# A minibinder against the glycine cleavage system transcriptional repressor

The surface that the binder covered on this bacterial protein, the glycine cleavage system transcriptional repressor, comprised an acidic helix, strands bearing both nonpolar and polar side chains, and a methionine-bearing loop. Every structure and binding outcome described here was computed, not measured.

Target sequence: MSTFLVLTVIADDKPGIVEQLSAVIAEQGGNWLESRMSHMAGKFAGILRVSIDEEKSNTLVSALASLSSSGIVVNAEHSKDAGDTVSSKDLTLNLVGNDRPGIVREVSQTLAKLGVNVLELTTNCESAAMSADPLFRTVAHLRVPQDFESDELTDALEAISNDLMVEINLD

Starting binder, 75 residues: MRYRLFRVELLYRIDGRDYSVTFEVRARDRRRAERRAELKFIIRYGLEANLTDGIFAFPDGRRFRIQEARITALN

The two are predicted to dock like this:
Amino acid sequence: MSTFLVLTVIADDKPGIVEQLSAVIAEQGGNWLESRMSHMAGKFAGILRVSIDEEKSNTLVSALASLSSSGIVVNAEHSKDAGDTVSSKDLTLNLVGNDRPGIVREVSQTLAKLGVNVLELTTNCESAAMSADPLFRTVAHLRVPQDFESDELTDALEAISNDLMVEINLD
Amino acid sequence: MRYRLFRVELLYRIDGRDYSVTFEVRARDRRRAERRAELKFIIRYGLEANLTDGIFAFPDGRRFRIQEARITALN
């Protein structure tokens, strides 16, 4: 019987992190499925999903834990992928405004209040060469109930400040 | 419906030559319609923006200000 693990990974960025992870996973009989990983600020980090026979999963988790001696920190959690609900839809949020302390908190609070599930979130704070003021940019992939009114989310986000520019599109 | 469909024409000028771009947006009012059209403009053309000074730039470095927004409710 197969089970799934969701792993988080963090290390100082260096060559061979993915090779070491994949080698341990393969050696223990796991199958690397999907992942999202990237370099940021001198670190390499991400999340990945692995399938493995249930009787082998504890040995895989132990082997992954041993990578800490190489500077690679792995945390593992069992996952039962219950699949998506049949009555949901996905949205893409684009938001741009002047950067200021607390903007991410205000945006995320608004999303939570309306029951919006955030599947993926990308934020950038840029001091563009043309601009003296840094811009805050967000792209978020959201999952909501099929009958969700995206206009309500748009209104709530725009109410945060007069400077926010918000667009929500149905995927 | 509380939102209306607007056609927003954004007029801008580069090196003395006039240009326009048009978007259809859903919004509650004209001010929001203009703002959403501006965001569509930024996204569609990969513009850089200085929102404080109202200055925009194409990726090739051409800078402009939006001179006027002409807004028509379509329903």

Each mutant was built on the baseline, the best design so far, and compared with it. Residues numbered up to 75 below belong to the binder, and all higher numbers to the target.

## Arginine 36 to glutamate

Our model estimated that changing arginine 36 to glutamate diminished binding. Arg36, on the binder's first helix, had formed a salt bridge with target Glu158, and the mutant could not be placed reliably. The reversed charge probably turned attraction into repulsion.

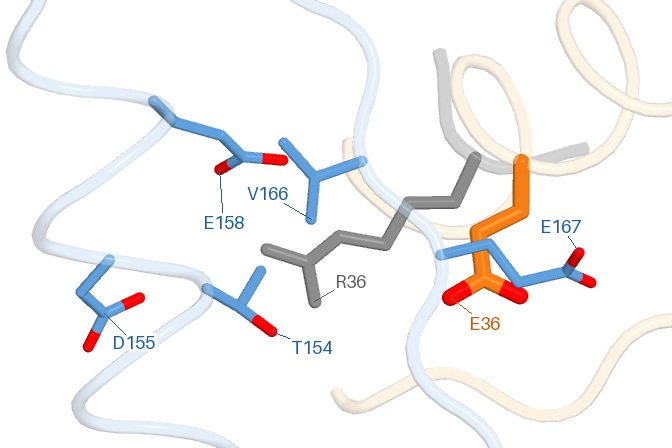
Arginine 36 (gray) to glutamate (orange), with target residues including Asp155 and Glu158 in blue. Here and below, any dashes link polar atoms that lie close in one sampled model; the text counts only contacts that most of the models share.

## Arginine 36 to leucine, phenylalanine 56 to leucine

Arginine 36 to leucine with phenylalanine 56 to leucine was flagged in the prediction as probably looser than the baseline. No dependable complex emerged. Leucine could not keep the bridge to Glu158, a likelier cause than disturbing Phe56, which had only grazed Met130, though the effects were not separated.

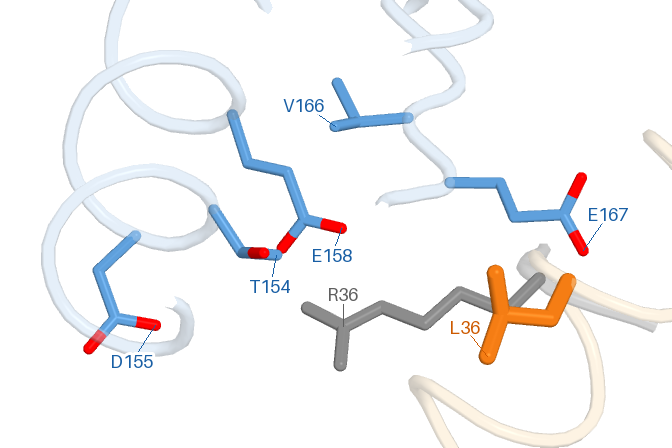
Arginine 36 to leucine, near target Asp155, Glu158 and Glu167.

## Alanine 49 to serine

When alanine 49 became serine, the prediction was looser binding. Ala49, on the third strand, had only brushed target Met130, Ser131 and Leu135, yet the mutant's position was uncertain. Such faint contacts did not explain the loss.

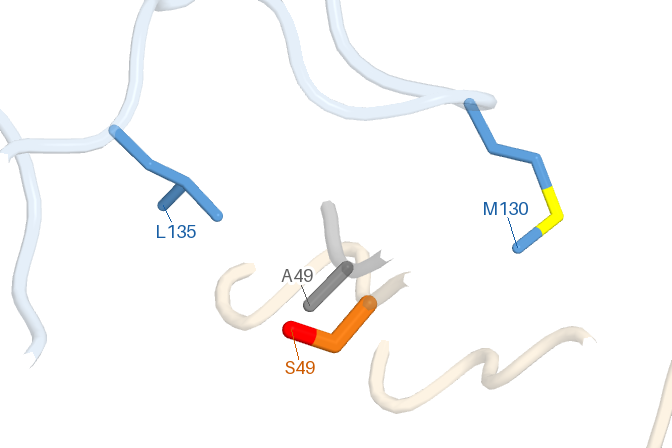
Alanine 49 to serine, beside target Met130 and Leu135.

## Glutamate 38 to methionine, isoleucine 43 to aspartate

With glutamate 38 changed to methionine and isoleucine 43 to aspartate, the modelled mutant seemed to bind less strongly than the baseline. On the first helix, Ile43 had rested against Asn94, while Glu38 scarcely reached Met165. Docking became unreliable, perhaps because a short, charged side chain replaced one suited to packing.

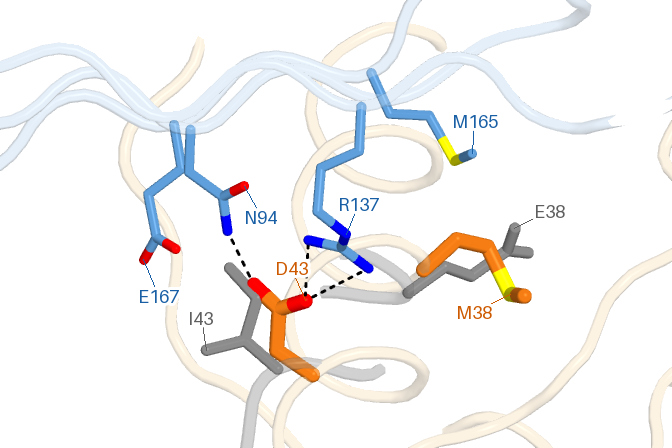
Isoleucine 43 to aspartate and glutamate 38 to methionine, with target Asn94, Met165 and Glu167.

## Arginine 32 to tryptophan, isoleucine 43 to glutamate

The model estimated that arginine 32 to tryptophan with isoleucine 43 to glutamate greatly diminished binding. Arg32 had paired with Glu158 and Ile43 had met Asn94, but the mutant found no clear placement. Losing a positive charge while gaining a negative one plausibly suited this acidic site poorly.

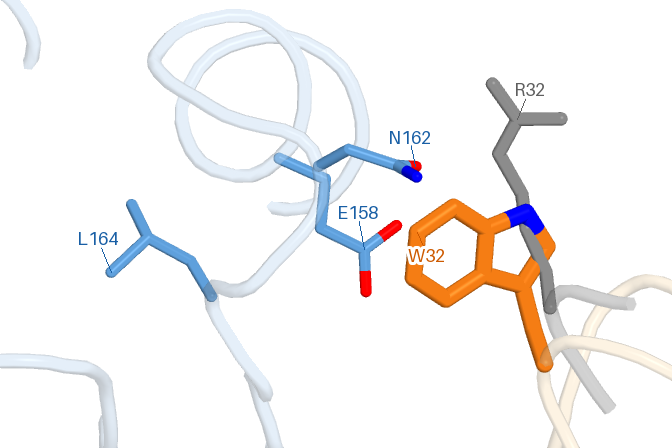
Arginine 32 to tryptophan, near target Glu158, Asn162 and Leu164.

## Tyrosine 3 to histidine, arginine 35 to phenylalanine

The calculation flagged tyrosine 3 to histidine with arginine 35 to phenylalanine as probably looser than the baseline. Tyr3, in a loop, had hydrogen-bonded to Asp155 and the Asp151 backbone, and helical Arg35 to the backbone of Asn162 and Leu164. Phenylalanine's side chain could donate no such bonds, which may have contributed to the poorly defined complex.

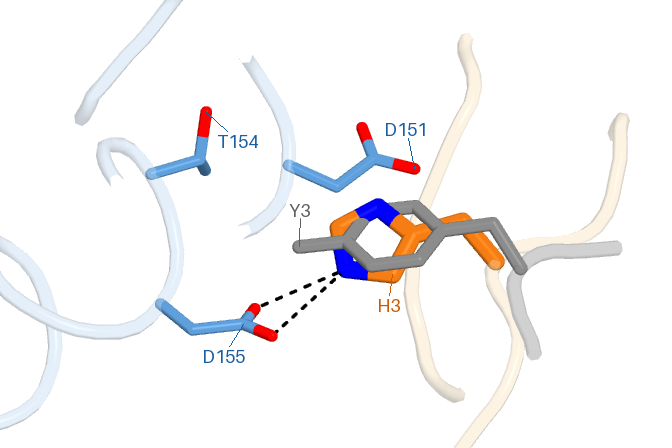
Tyrosine 3 to histidine, near target Asp151, Thr154 and Asp155.

## Tyrosine 3 to leucine, alanine 57 to tyrosine

On introducing tyrosine 3 to leucine and alanine 57 to tyrosine, we saw predicted binding hold steady. Leu3 still lay against Asp151 but lacked the hydrogen bonds, and position 57 shifted from Met130 to Ser131 and Ala132. Binder Glu48 gained contacts with Ser127 and Ala128, while Arg26, Asn50 and Ile55 lost contacts. Gains may have offset losses, and neither mutation was kept.

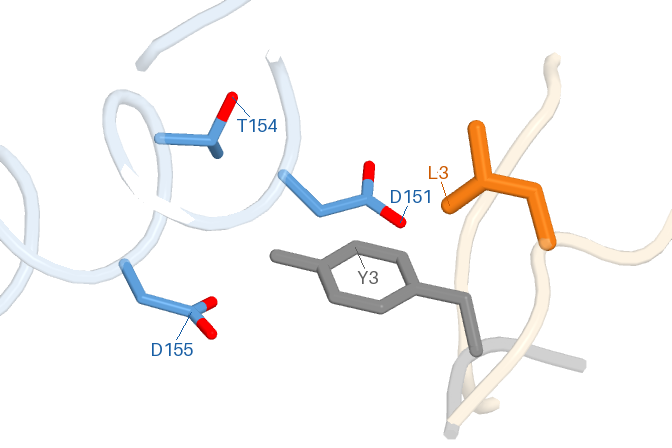
Tyrosine 3 to leucine, near target Asp151, Thr154 and Asp155.

## Arginine 63 to lysine

The arginine 63 to lysine mutant seemed, in the model, to bind about as strongly as the baseline. Both side chains leaned on Met130 from the fifth strand, presumably through their similar hydrocarbon stems. Arginine was retained.

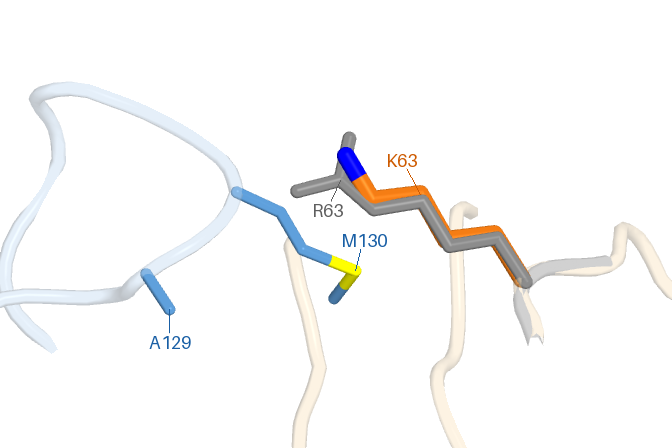
Arginine 63 to lysine, beside target Ala129 and Met130.

## Isoleucine 55 to threonine

By the model's estimate, isoleucine 55 to threonine left binding essentially unchanged. Threonine, smaller but similarly branched, preserved this fourth-strand contact with Met130. The starting design remained the baseline.

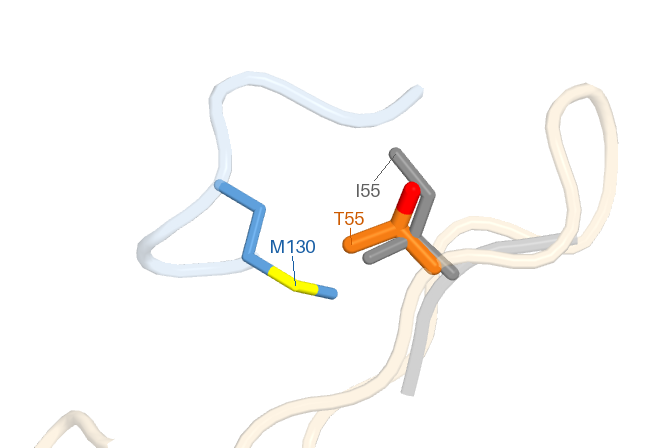
Isoleucine 55 to threonine, beside target Met130.

## Arginine 35 to lysine, arginine 36 to leucine

Arginine 35 to lysine with arginine 36 to leucine was flagged as probably looser in predicted binding. Lys35 only skimmed the residues whose backbone arginine had bonded, and Leu36 touched Glu167 in place of bridging to Glu158. The salt bridge from binder Arg26 to Asp151 also disappeared. The new packing apparently could not repay these polar losses.

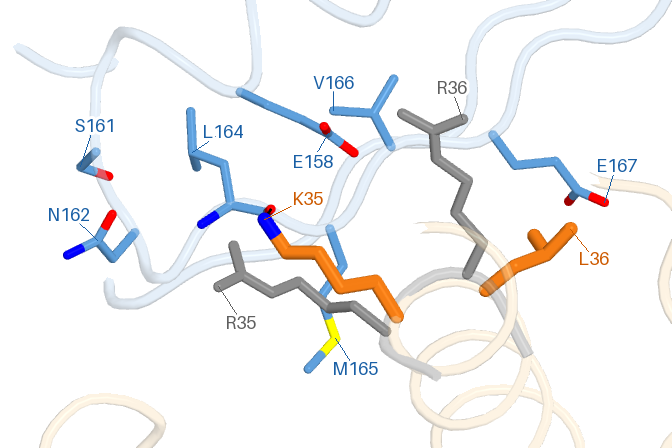
Arginine 35 to lysine and arginine 36 to leucine, with target Glu158, Asn162, Leu164 and Glu167.

## Glutamate 48 to aspartate

Introducing glutamate 48 to aspartate gave tighter predicted binding. Glu48, on the third strand, had made only glancing contact with Ala128, Met130 and Arg137. Asp48 settled against Ala128 and hydrogen-bonded to its backbone, although binder Thr52 lost its bond to Asp133. With charge unchanged, the shorter reach probably fitted the loop better. This mutant became the baseline.

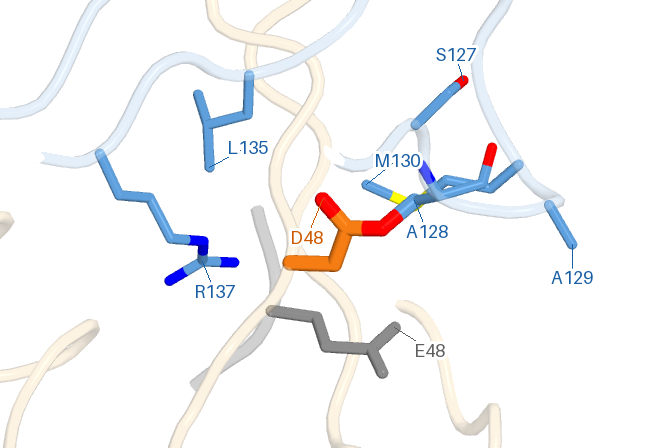
Glutamate 48 to aspartate, near target Ala128, Met130 and Arg137.

## Leucine 39 to aspartate, lysine 40 to arginine

With leucine 39 changed to aspartate and lysine 40 to arginine, computed binding seemed far weaker than the new baseline's. On the first helix, Leu39 had nestled against Val96, Met165, Val166 and Glu167, and Lys40 had bridged to Glu167. No trustworthy arrangement was found. A carboxylate on this largely nonpolar patch was a likelier cause than the exchange of basic residues.

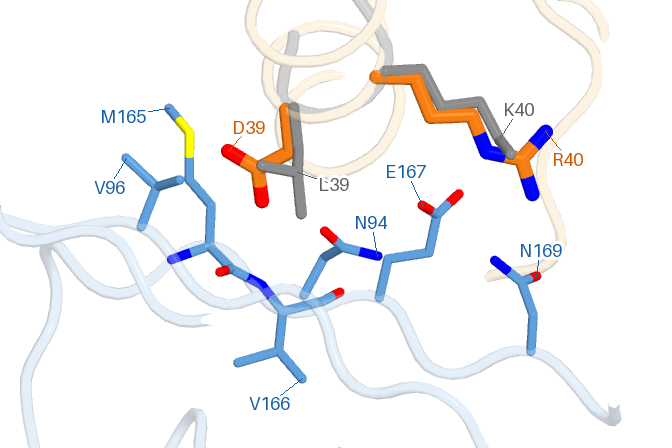
Leucine 39 to aspartate and lysine 40 to arginine, overlaid on the earlier design's pose, with target Val96, Met165, Val166 and Glu167.

## Isoleucine 55 to tryptophan, alanine 57 to aspartate

Our model estimated that isoleucine 55 to tryptophan with alanine 57 to aspartate reduced binding. Both original residues had pressed against Met130, and neither replacement held a consistent target contact. Bulk, charge or both may have spoiled the fit.

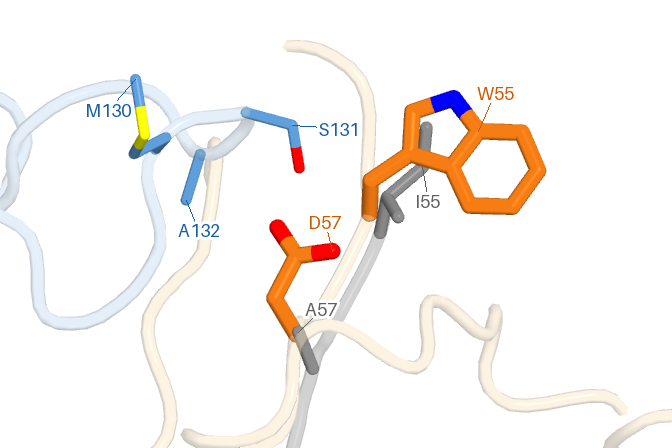
Alanine 57 to aspartate and isoleucine 55 to tryptophan, with target Met130, Ser131 and Ala132.

## Leucine 39 to arginine

The prediction flagged leucine 39 to arginine as probably far looser than the baseline. Leucine's packing around Val96, Met165 and Val166 gave way to an ill-defined complex. Together with the aspartate result, this single mutation suggested that the patch disfavored charge of either sign.

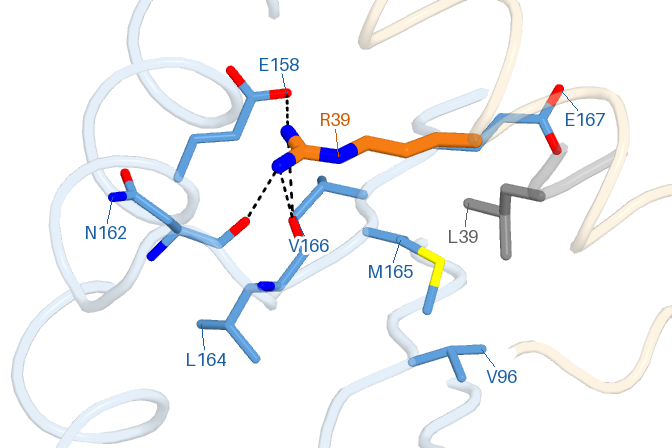
Leucine 39 to arginine, near target Val96, Met165 and Val166.

## Isoleucine 55 to leucine, phenylalanine 56 to tyrosine

When isoleucine 55 became leucine and phenylalanine 56 became tyrosine, modelled binding stayed level. Leu55 maintained the contact with Met130, while Tyr56 stayed peripheral, just reaching Met130 and Met165. These conservative mutations were not carried forward.

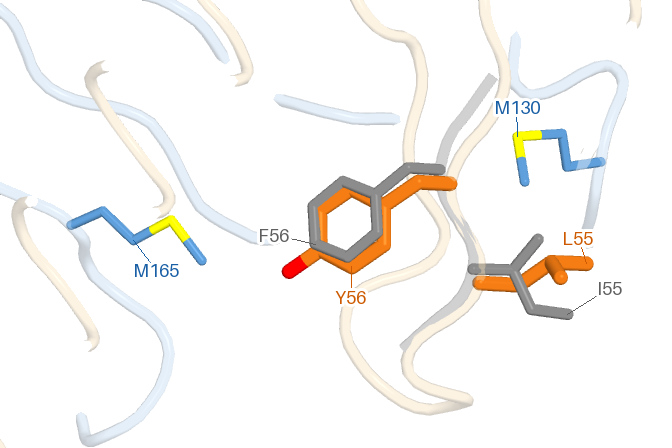
Isoleucine 55 to leucine and phenylalanine 56 to tyrosine, with target Met130 and Met165.

## Arginine 32 to lysine, leucine 39 to alanine

The mutant combining arginine 32 to lysine and leucine 39 to alanine seemed, by prediction, to bind far more strongly than the baseline. Lys32 kept the bridge to Glu158, and Ala39 retained Met165 and Val166 while releasing Val96 and Glu167. Binder Tyr3 gained packing against Asp155, and Arg35 now lay against Glu158 and bonded to its backbone. A smaller nonpolar residue may have let the helix seat better, but neither mutation was tested alone. Both were kept.

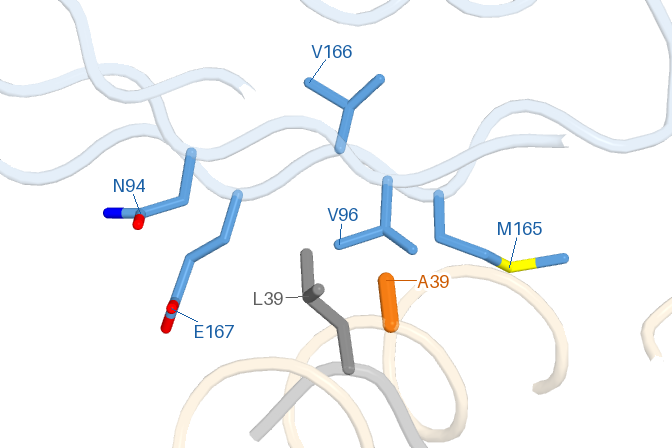
Leucine 39 to alanine, near target Val96, Met165, Val166 and Glu167.

## The final design and the target's preferences

The best design combined arginine 32 to lysine, leucine 39 to alanine and glutamate 48 to aspartate. Its predicted binding far exceeded that of the start, and its interface was modelled with confidence.

Final sequence: MRYRLFRVELLYRIDGRDYSVTFEVRARDRRKAERRAEAKFIIRYGLDANLTDGIFAFPDGRRFRIQEARITALN

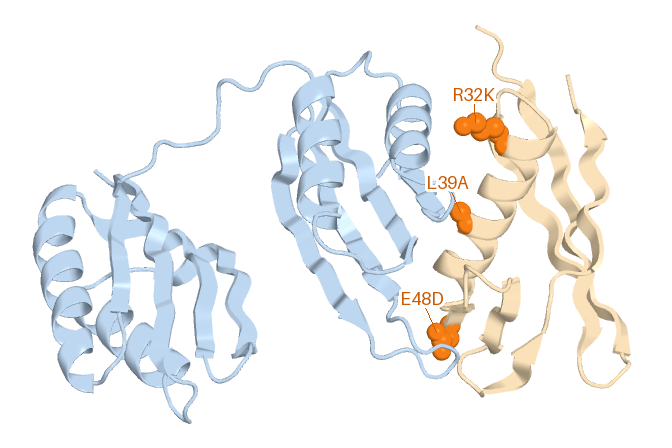
The final complex, with the target pale blue, the binder pale orange and side chains that differ from the start as orange spheres.

The predictions favored basic binder residues opposite the target's acids: Arg26 at Asp151, Arg28 and Arg36 at Asp155, Lys32 and Arg36 at Glu158, and Lys40 and Arg44 at Glu167. Arg35 added hydrogen bonds to the target backbone. Every mutant that replaced Arg35 or Arg36, or made Ile43 acidic, fared worse, although most carried two mutations.

Against the target's strands, the favored surface was nonpolar, comprising Ala39, Ile42, Ile43 and Leu51. Position 39 did best as alanine, in company with Lys32, and very poorly when charged.

Beside the Met130 loop, the predictions preferred alanine to serine at 49 and aspartate to glutamate at 48, though Asp48 finally rested on Met130 without its earlier bond to Ala128. Modest substitutions at 55, 56 and 63 were tolerated, whereas a bulky residue at 55 paired with an acid at 57 was disfavored.